# Nanobody mutations against a Bacillales thioesterase domain-containing protein

Target, a thioesterase domain-containing protein from Bacillales: MEPKNAVSPQFQHLMERARNTFWEYLGCEIVEAAADKVVVRLVAQQHHLNLIGIVHGGVTSSMLDNAMGVVLMLARPDDKIVTTNLNVQFVAPMQPGELYVTAEIVHQSRKMLTAIGRVTDAEGRLGTFGTGTFRVI

Starting nanobody, numbered sequentially along the chain: QVQLQESGGGLVQAGGSLRLSCAASGSISSANLMGWYRQAPGKEREFVAAITYRGITIYADSVKGRFTISRDNAKNTVYLQMNSLKPEDTAVYYCAVIDLESGNYRYWGQGTQVTVSS

Computed backbone of the complex, before any changes:
């Protein structure tokens, strides 16, 4: 599935900034982007698994932080935004394969932004969700 | 400080419906997440559903399609409409709220018993 906003200057700039970063190393790909929502795909492979063979909690946590950061950066293209708090709920184990994180903006003020995200498998089953607080610096 | 008051639990036959309510009082910002967790005897507390101030919803797979979470922002009240109830839905249901502007601290209600008989 290809991004819907491929011609947007902000989207193209973000994709260029993602090269050679943790975003790319982890294997993240934006598959949907809208004004206050993004969907990011990651194909979980062997190197994403923990010692018992399920998707590492750090991977799904990283997907959450990545997707929340992107949705906020698209909403605030002239601001530098950093994570100040990430709360993660691991509600079911996740198996290797296609994972999707959906991140949505909860609230914006001048210096403080909040978002929510959820990580599902290809069948839409919830494994992880989280909330995040971000600050403009 | 936030205080949560739950209501609406009870005994119902399988296939029936119940509606839970939870009113939040105290100092809570509009940047909040309200939701429901449940705990059956001998099991760990598990996530059921959550809703943001803007109406973004999240559901556990086990209740998706049967339960509907909603909220009334003027009353700071969250609701859980539970349809097509099964014996495995029997649990104490806990209301929870997270104020995202107050460091993501989670406040818990006292719980309300839901019992689904066959």
């Amino acid at each position: 599935m290809e991004p819907k906003n491929a011609v947007s200057p902000q989207f193209q700039h973000l994709m260029e900034r993602a090269r050679n970063t943790f975003w790319e190393y982890l294997g993240c790909e934006i598959v949907e982007a809208a004004a206050d929502k993004v969907v990011v795909r990651l194909v979980a492979q062997q190197h994403h698994l923990n010692l018992i063979g399920i998707v590492h909690g750090g991977v799904t946590s990283s997907m959450l932080d990545n997707a929340m950061g992107v949705v906020l950066m698209l909403a605030r293209p002239d601001d530098k935004i950093v994570t100040t708090n990430l709360n993660v709920q691991f509600v079911a184990p996740m198996q290797p394969g296609e994972l999707y994180v959906t991140a949505e903006i909860v609230h914006q003020s001048r210096k403080m932004l909040t978002a929510i995200g959820r990580v599902t498998d290809a069948e839409g089953r919830l494994g992880t969700f989280g909330t995040g607080t971000f600050r403009v610096i | 400080q936030v205080q949560l008051q739950e209501s609406g639990g009870g005994l119902v036959q399988a296939g029936g419906s119940l509606r839970l309510s939870c009113a939040a009082s105290g100092s809570i910002s509009s940047a909040n997440l309200m939701g429901w967790y449940r705990q059956a005897p001998g099991k760990e507390r598990e996530f059921v559903a959550a809703i943001t101030y803007r109406g973004i919803t999240i559901y556990a797979d086990s209740v998706k399609g049967r339960f509907t979470i909603s909220r009334d922002n003027a009353k700071n009240t969250v609701y859980l409409q539970m349809n097509s109830l099964k014996p495995e839905d029997t649990a104490v249901y806990y209301c929870a709220v997270i104020d995202l502007e107050s460091g993501n601290y989670r406040y818990w209600g006292q719980g309300t018993q839901v019992t689904v008989s066959s």

All structures and binding effects described here were predicted by computation, not measured in a laboratory.

Step 1. I98T changed a CDR3 residue that had no consistent contact with the target. The predicted strength of binding persisted, and the starting design remained the running best. T98 made no lasting contact either. Two contacts elsewhere, binder E101 with target M112 and binder N104 with target N85, disappeared at no evident cost.

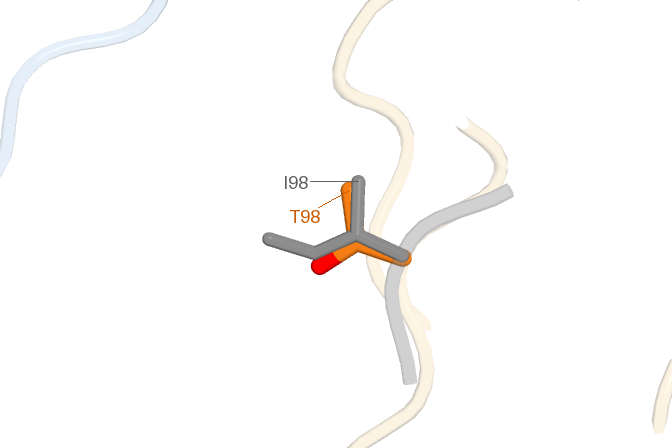
I98T, with the old side chain gray and the new one orange; target residues, blue in the close-ups, are too distant to appear here. Dashes in these pictures mark polar contacts in a single prediction; the text counts only contacts that most of the models share.

Step 2. I58L altered a CDR2 residue that rested against target I116, L126 and F129. The mutation probably impaired binding and was dropped. The variant could not be placed reliably on the target. Leucine matches isoleucine in size but branches differently, suggesting that this hydrophobic patch was sensitive to shape.

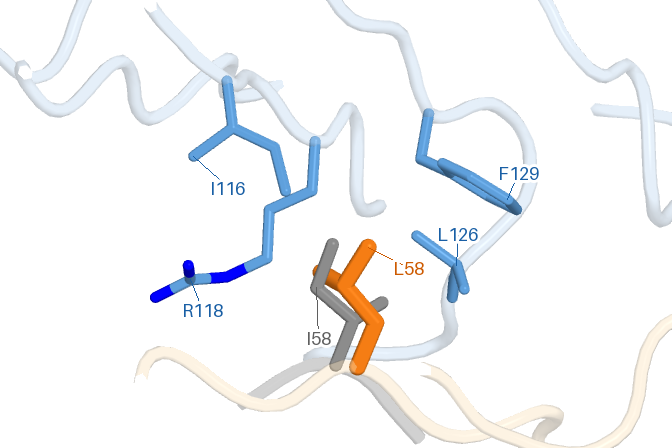
I58L beside target I116, R118, L126 and F129.

Step 3. I56K replaced a CDR2 side chain lying against target E104 and I116. Built from the running best, the variant was predicted to be the weaker binder and was discarded. Its position on the target was uncertain. Lysine might have paired with E104, but losing a compact nonpolar cover for I116 plausibly mattered more.

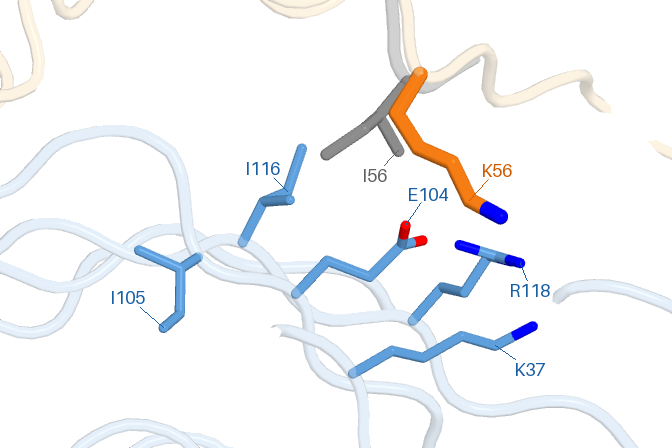
I56K overlaid on the earlier pose, near target K37, E104, I105, I116 and R118.

Step 4. E101L changed a CDR3 glutamate that hydrogen-bonded to target H107 and touched M112. The computed consequence for complex formation was a large loss, so E101 stayed. No dependable binding arrangement emerged. Leucine cannot hydrogen-bond through its side chain, which may explain the result.

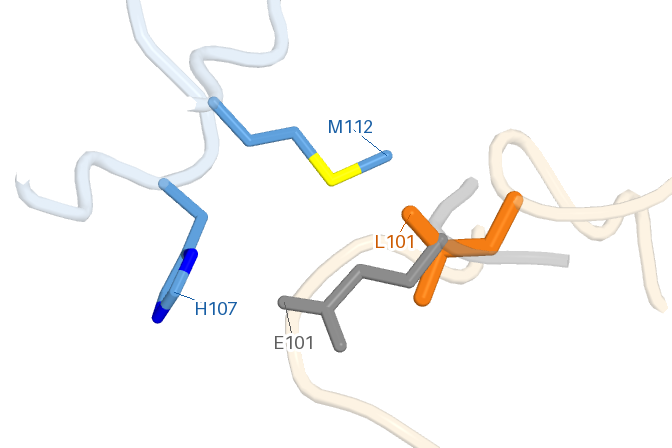
E101L overlaid on the earlier pose, near target H107 and M112.

Step 5. R54Y replaced a CDR2 arginine that formed a salt bridge with target D36, hydrogen-bonded to the I105 backbone and touched V106. Predicted affinity declined from the running best, and the mutation was rejected. The modelled complex was unreliable, but a rigid aromatic ring may have been poorly shaped to reach that backbone.

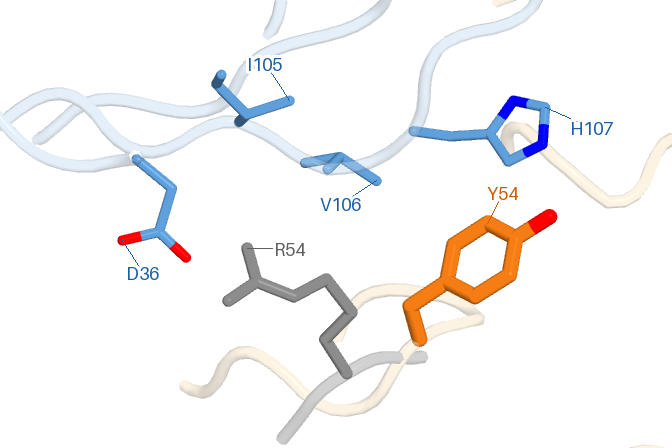
R54Y beside target D36, I105, V106 and H107.

Step 6. L100M altered a CDR3 residue nestled against target V106, T114 and T131, with a backbone hydrogen bond to T133. With L100M, the binder was predicted to grip the target far better, and it became the running best. M100 kept all those contacts and added target A115. Its longer, flexible side chain likely fitted the strand surface more closely than branched leucine.

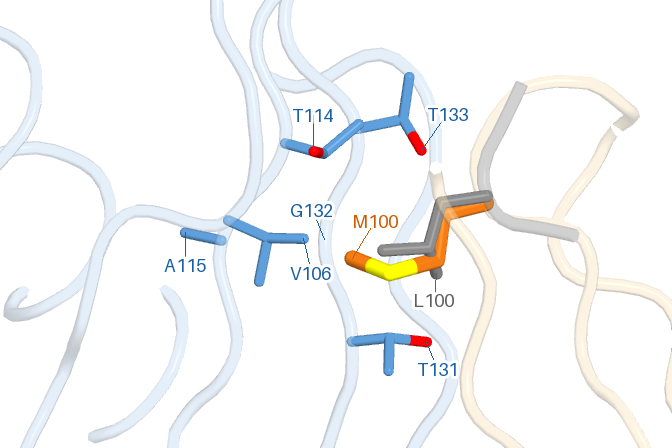
L100M among target V106, T114, A115, T131, G132 and T133.

Step 7. L33R changed a CDR1 leucine that sat against target I116 and T131. The predicted strength of binding shrank sharply, and L33 was retained. The variant had no trustworthy placement. Arginine probably brought too much length and charge to a close nonpolar contact.

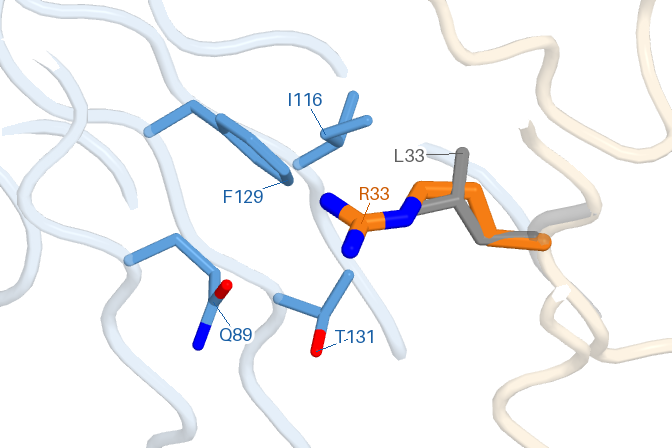
L33R overlaid on the earlier pose, near target Q89, I116, F129 and T131.

Step 8. I98R returned to binder I98, which now grazed target N87 and T131. The mutation probably impaired binding severely and was abandoned. How the variant would sit remained unresolved. Since threonine had been tolerated, this position may have lacked room for a long, charged side chain.

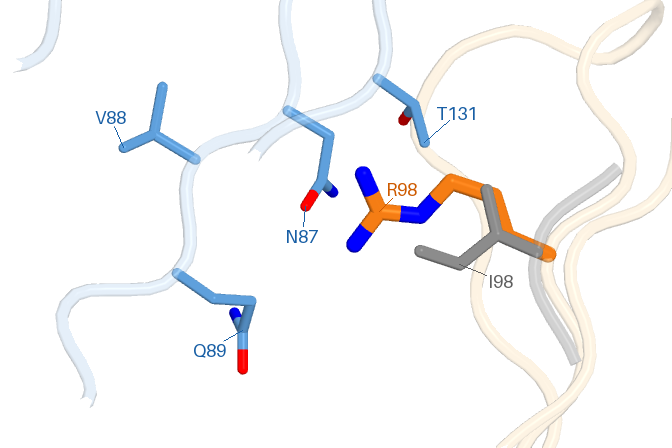
I98R overlaid on the earlier pose, near target N87, V88, Q89 and T131.

Step 9. L33T put a smaller, polar residue in place of the binder leucine touching target I116 and T131. The variant was predicted to be a much weaker binder than the running best and was set aside. No convincing complex was obtained. Together with L33R, this suggested a need for a medium-sized hydrophobic side chain.

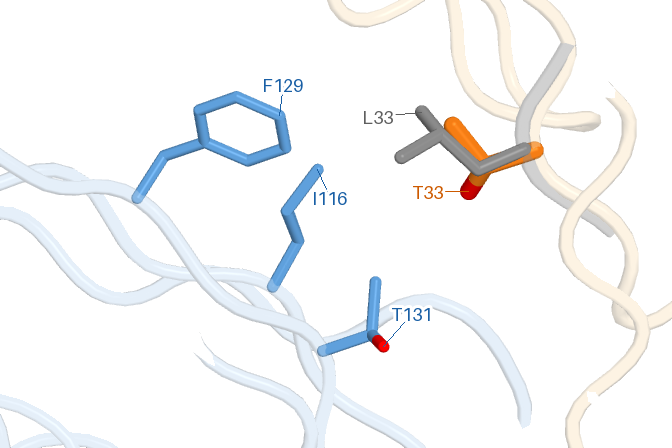
L33T overlaid on the earlier pose, near target I116, F129 and T131.

Step 10. R106Y replaced a CDR3 arginine that hydrogen-bonded to target N87 and leaned on Q89. Complex formation showed a predicted gain, making this variant the running best. Y106 gave up the hydrogen bond but stayed against Q89. A flat ring may have suited these uncharged amides better than a flexible cation, though the contacts alone did not explain the gain.

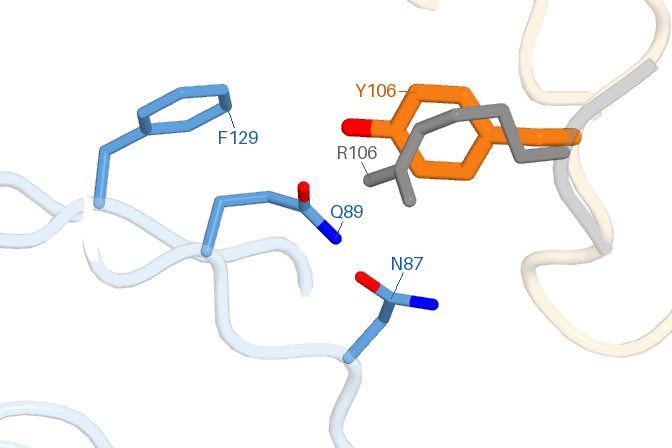
R106Y beside target N87, Q89 and F129.

Step 11. I98T was tried again, now alongside M100 and Y106, with I98 only brushing target T131. Predicted affinity improved over the running best, and the mutation was carried forward. T98 also just brushed T131, but its neighbours changed. Binder N104 gained a hydrogen bond to the target T131 backbone and lost one to T133, while binder Y106 reached target N87. Binder M100 lost contact with target A115, and binder E101 lost its hydrogen bond to target H107. The benefit was probably indirect and, given step 1, dependent on the surrounding CDR3 sequence.

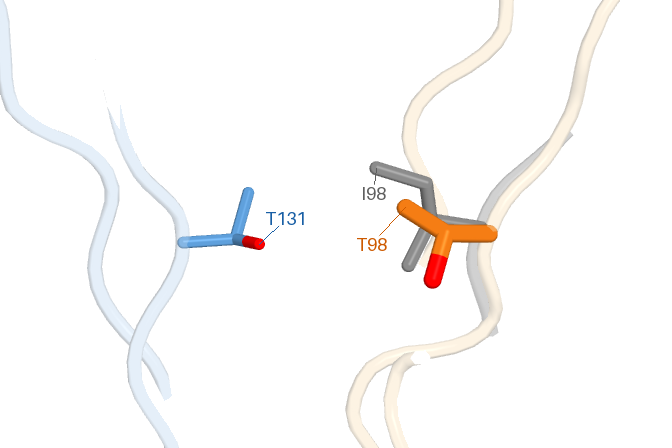
I98T beside target T131.

Step 12. R54N revisited the binder arginine that paired with target D36, bonded to the I105 backbone and touched V106. With R54N, the binder was expected to grip the target better, and it became the running best. N54 lost the salt bridge but hydrogen-bonded to the backbones of both I105 and V106, still touching V106. Binder T52 also gained contact with target V106. A short amide apparently suited this exposed strand backbone better than arginine or tyrosine, so the positive charge seemed dispensable.

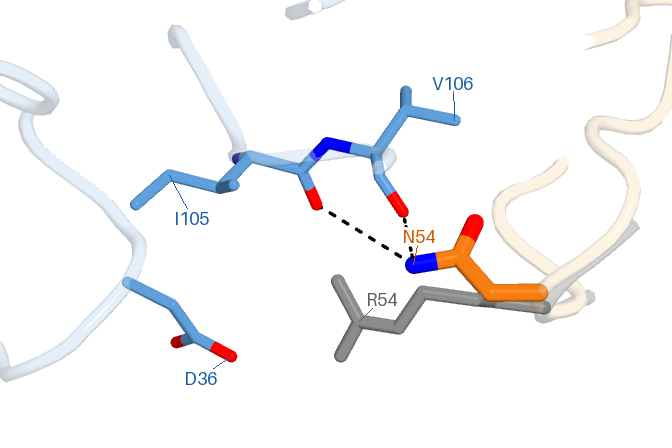
R54N beside target D36, I105 and V106.

Step 13. G103D added a side chain to a CDR3 glycine whose backbone hydrogen-bonded to target N85. The computed strength of binding fell, and G103 stayed. D103 held no stable contact, and binder L33, N104 and Y106 lost their packing against target T131, N85 and Q89, respectively. The loop may have needed a backbone conformation most accessible to glycine.

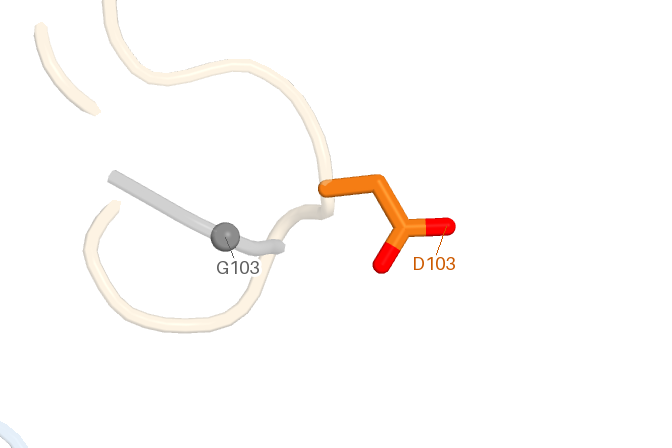
G103D, with the old binder overlaid on the new pose and no target residue near enough to draw.

Step 14. G103P placed proline at the same binder glycine, whose backbone bonded to target N85. It probably impaired binding greatly and was not kept. P103 only skimmed N85. In CDR1, A31 lost target H107 and T114, and L33 lost target I116. Proline restricts the backbone and lacks an amide hydrogen, so it may have distorted CDR3 and shifted the whole binder.

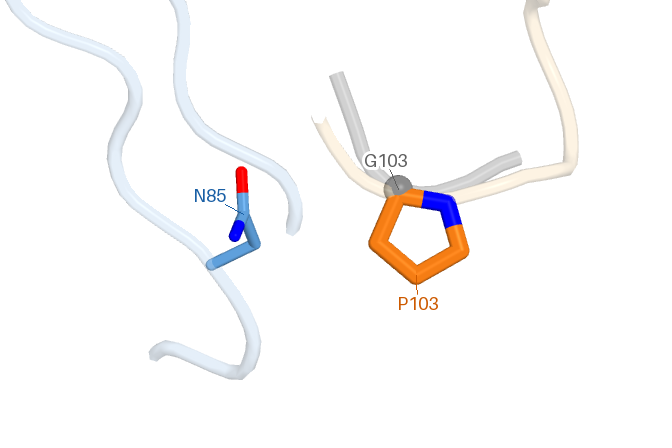
G103P beside target N85.

Step 15. T52D changed a CDR2 threonine in contact with target V106 and I116. Compared with the running best, the variant was a far weaker binder in the prediction and was dropped. Its docking was uncertain. Pressing a carboxylate against two hydrophobic side chains likely cost it water contacts with nothing in return.

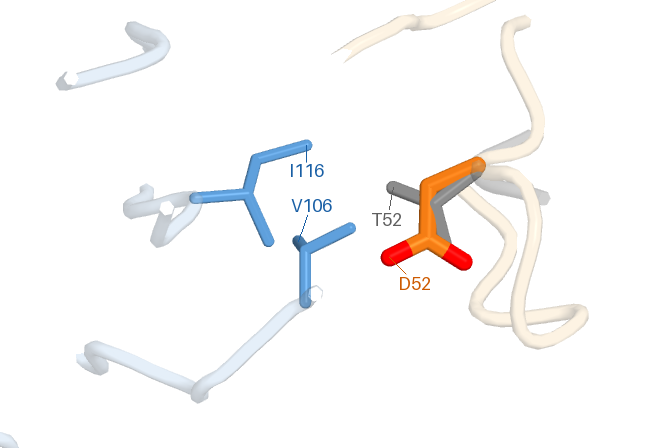
T52D overlaid on the earlier pose, near target V106 and I116.

Step 16. G103I put a branched hydrophobic residue at the binder glycine bonded to target N85. The predicted result for complex formation was a large loss, and the running best stood. I103 made only glancing contact with N85, and the same CDR1 contacts vanished as with proline. Three chemically different replacements had all fared worse, pointing to glycine's small size or backbone freedom.

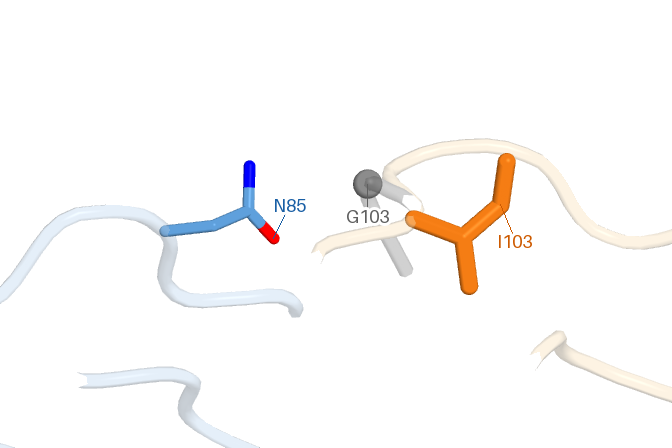
G103I beside target N85.

The best design overall came from step 12 and carried R54N, I98T, L100M and R106Y. It was predicted to bind far better than the start, with a confidently modelled interface that included the three contacts lost in step 11.

Final nanobody: QVQLQESGGGLVQAGGSLRLSCAASGSISSANLMGWYRQAPGKEREFVAAITYNGITIYADSVKGRFTISRDNAKNTVYLQMNSLKPEDTAVYYCAVTDMESGNYYYWGQGTQVTVSS

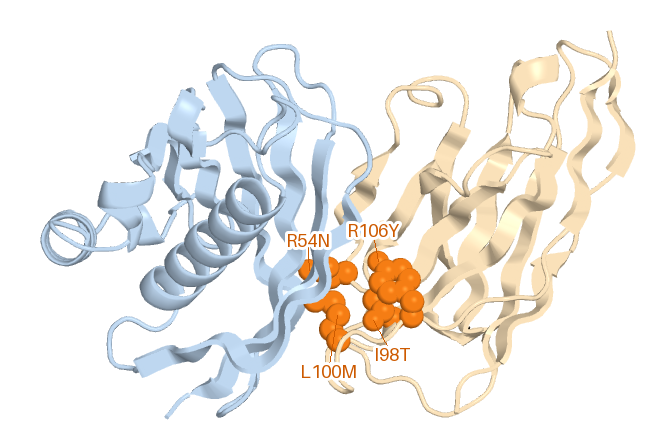
The final complex, with the target pale blue, the binder pale orange and the mutated side chains as orange spheres.

The predictions favored close, mostly nonpolar coverage of the target's strands. Target I116 was a hub, covered by binder L33, T52, I56 and I58. Charged replacements at 33, 52 and 56 fared worse, as did threonine at 33 and even leucine at 58. Framework F47, never varied, extended this surface over target V91, L126 and F129. Flexible, hydrophobic methionine at binder position 100, against target V106, T114, A115 and T131, gave the largest predicted gain.

Around that core, the predictions favored a short amide at binder 54 for the target I105 and V106 backbone, glutamate at 101 for target H107, and tyrosine at 106 against target N87 and Q89. Binder N104 and Y37, also untested, supplied further hydrogen bonds. Position 98 did best with small threonine once M100 and Y106 were present, and 103 with glycine. Beyond charge in the core, the changes to avoid were tyrosine at 54, arginine at 98, leucine at 101 and an added side chain at 103.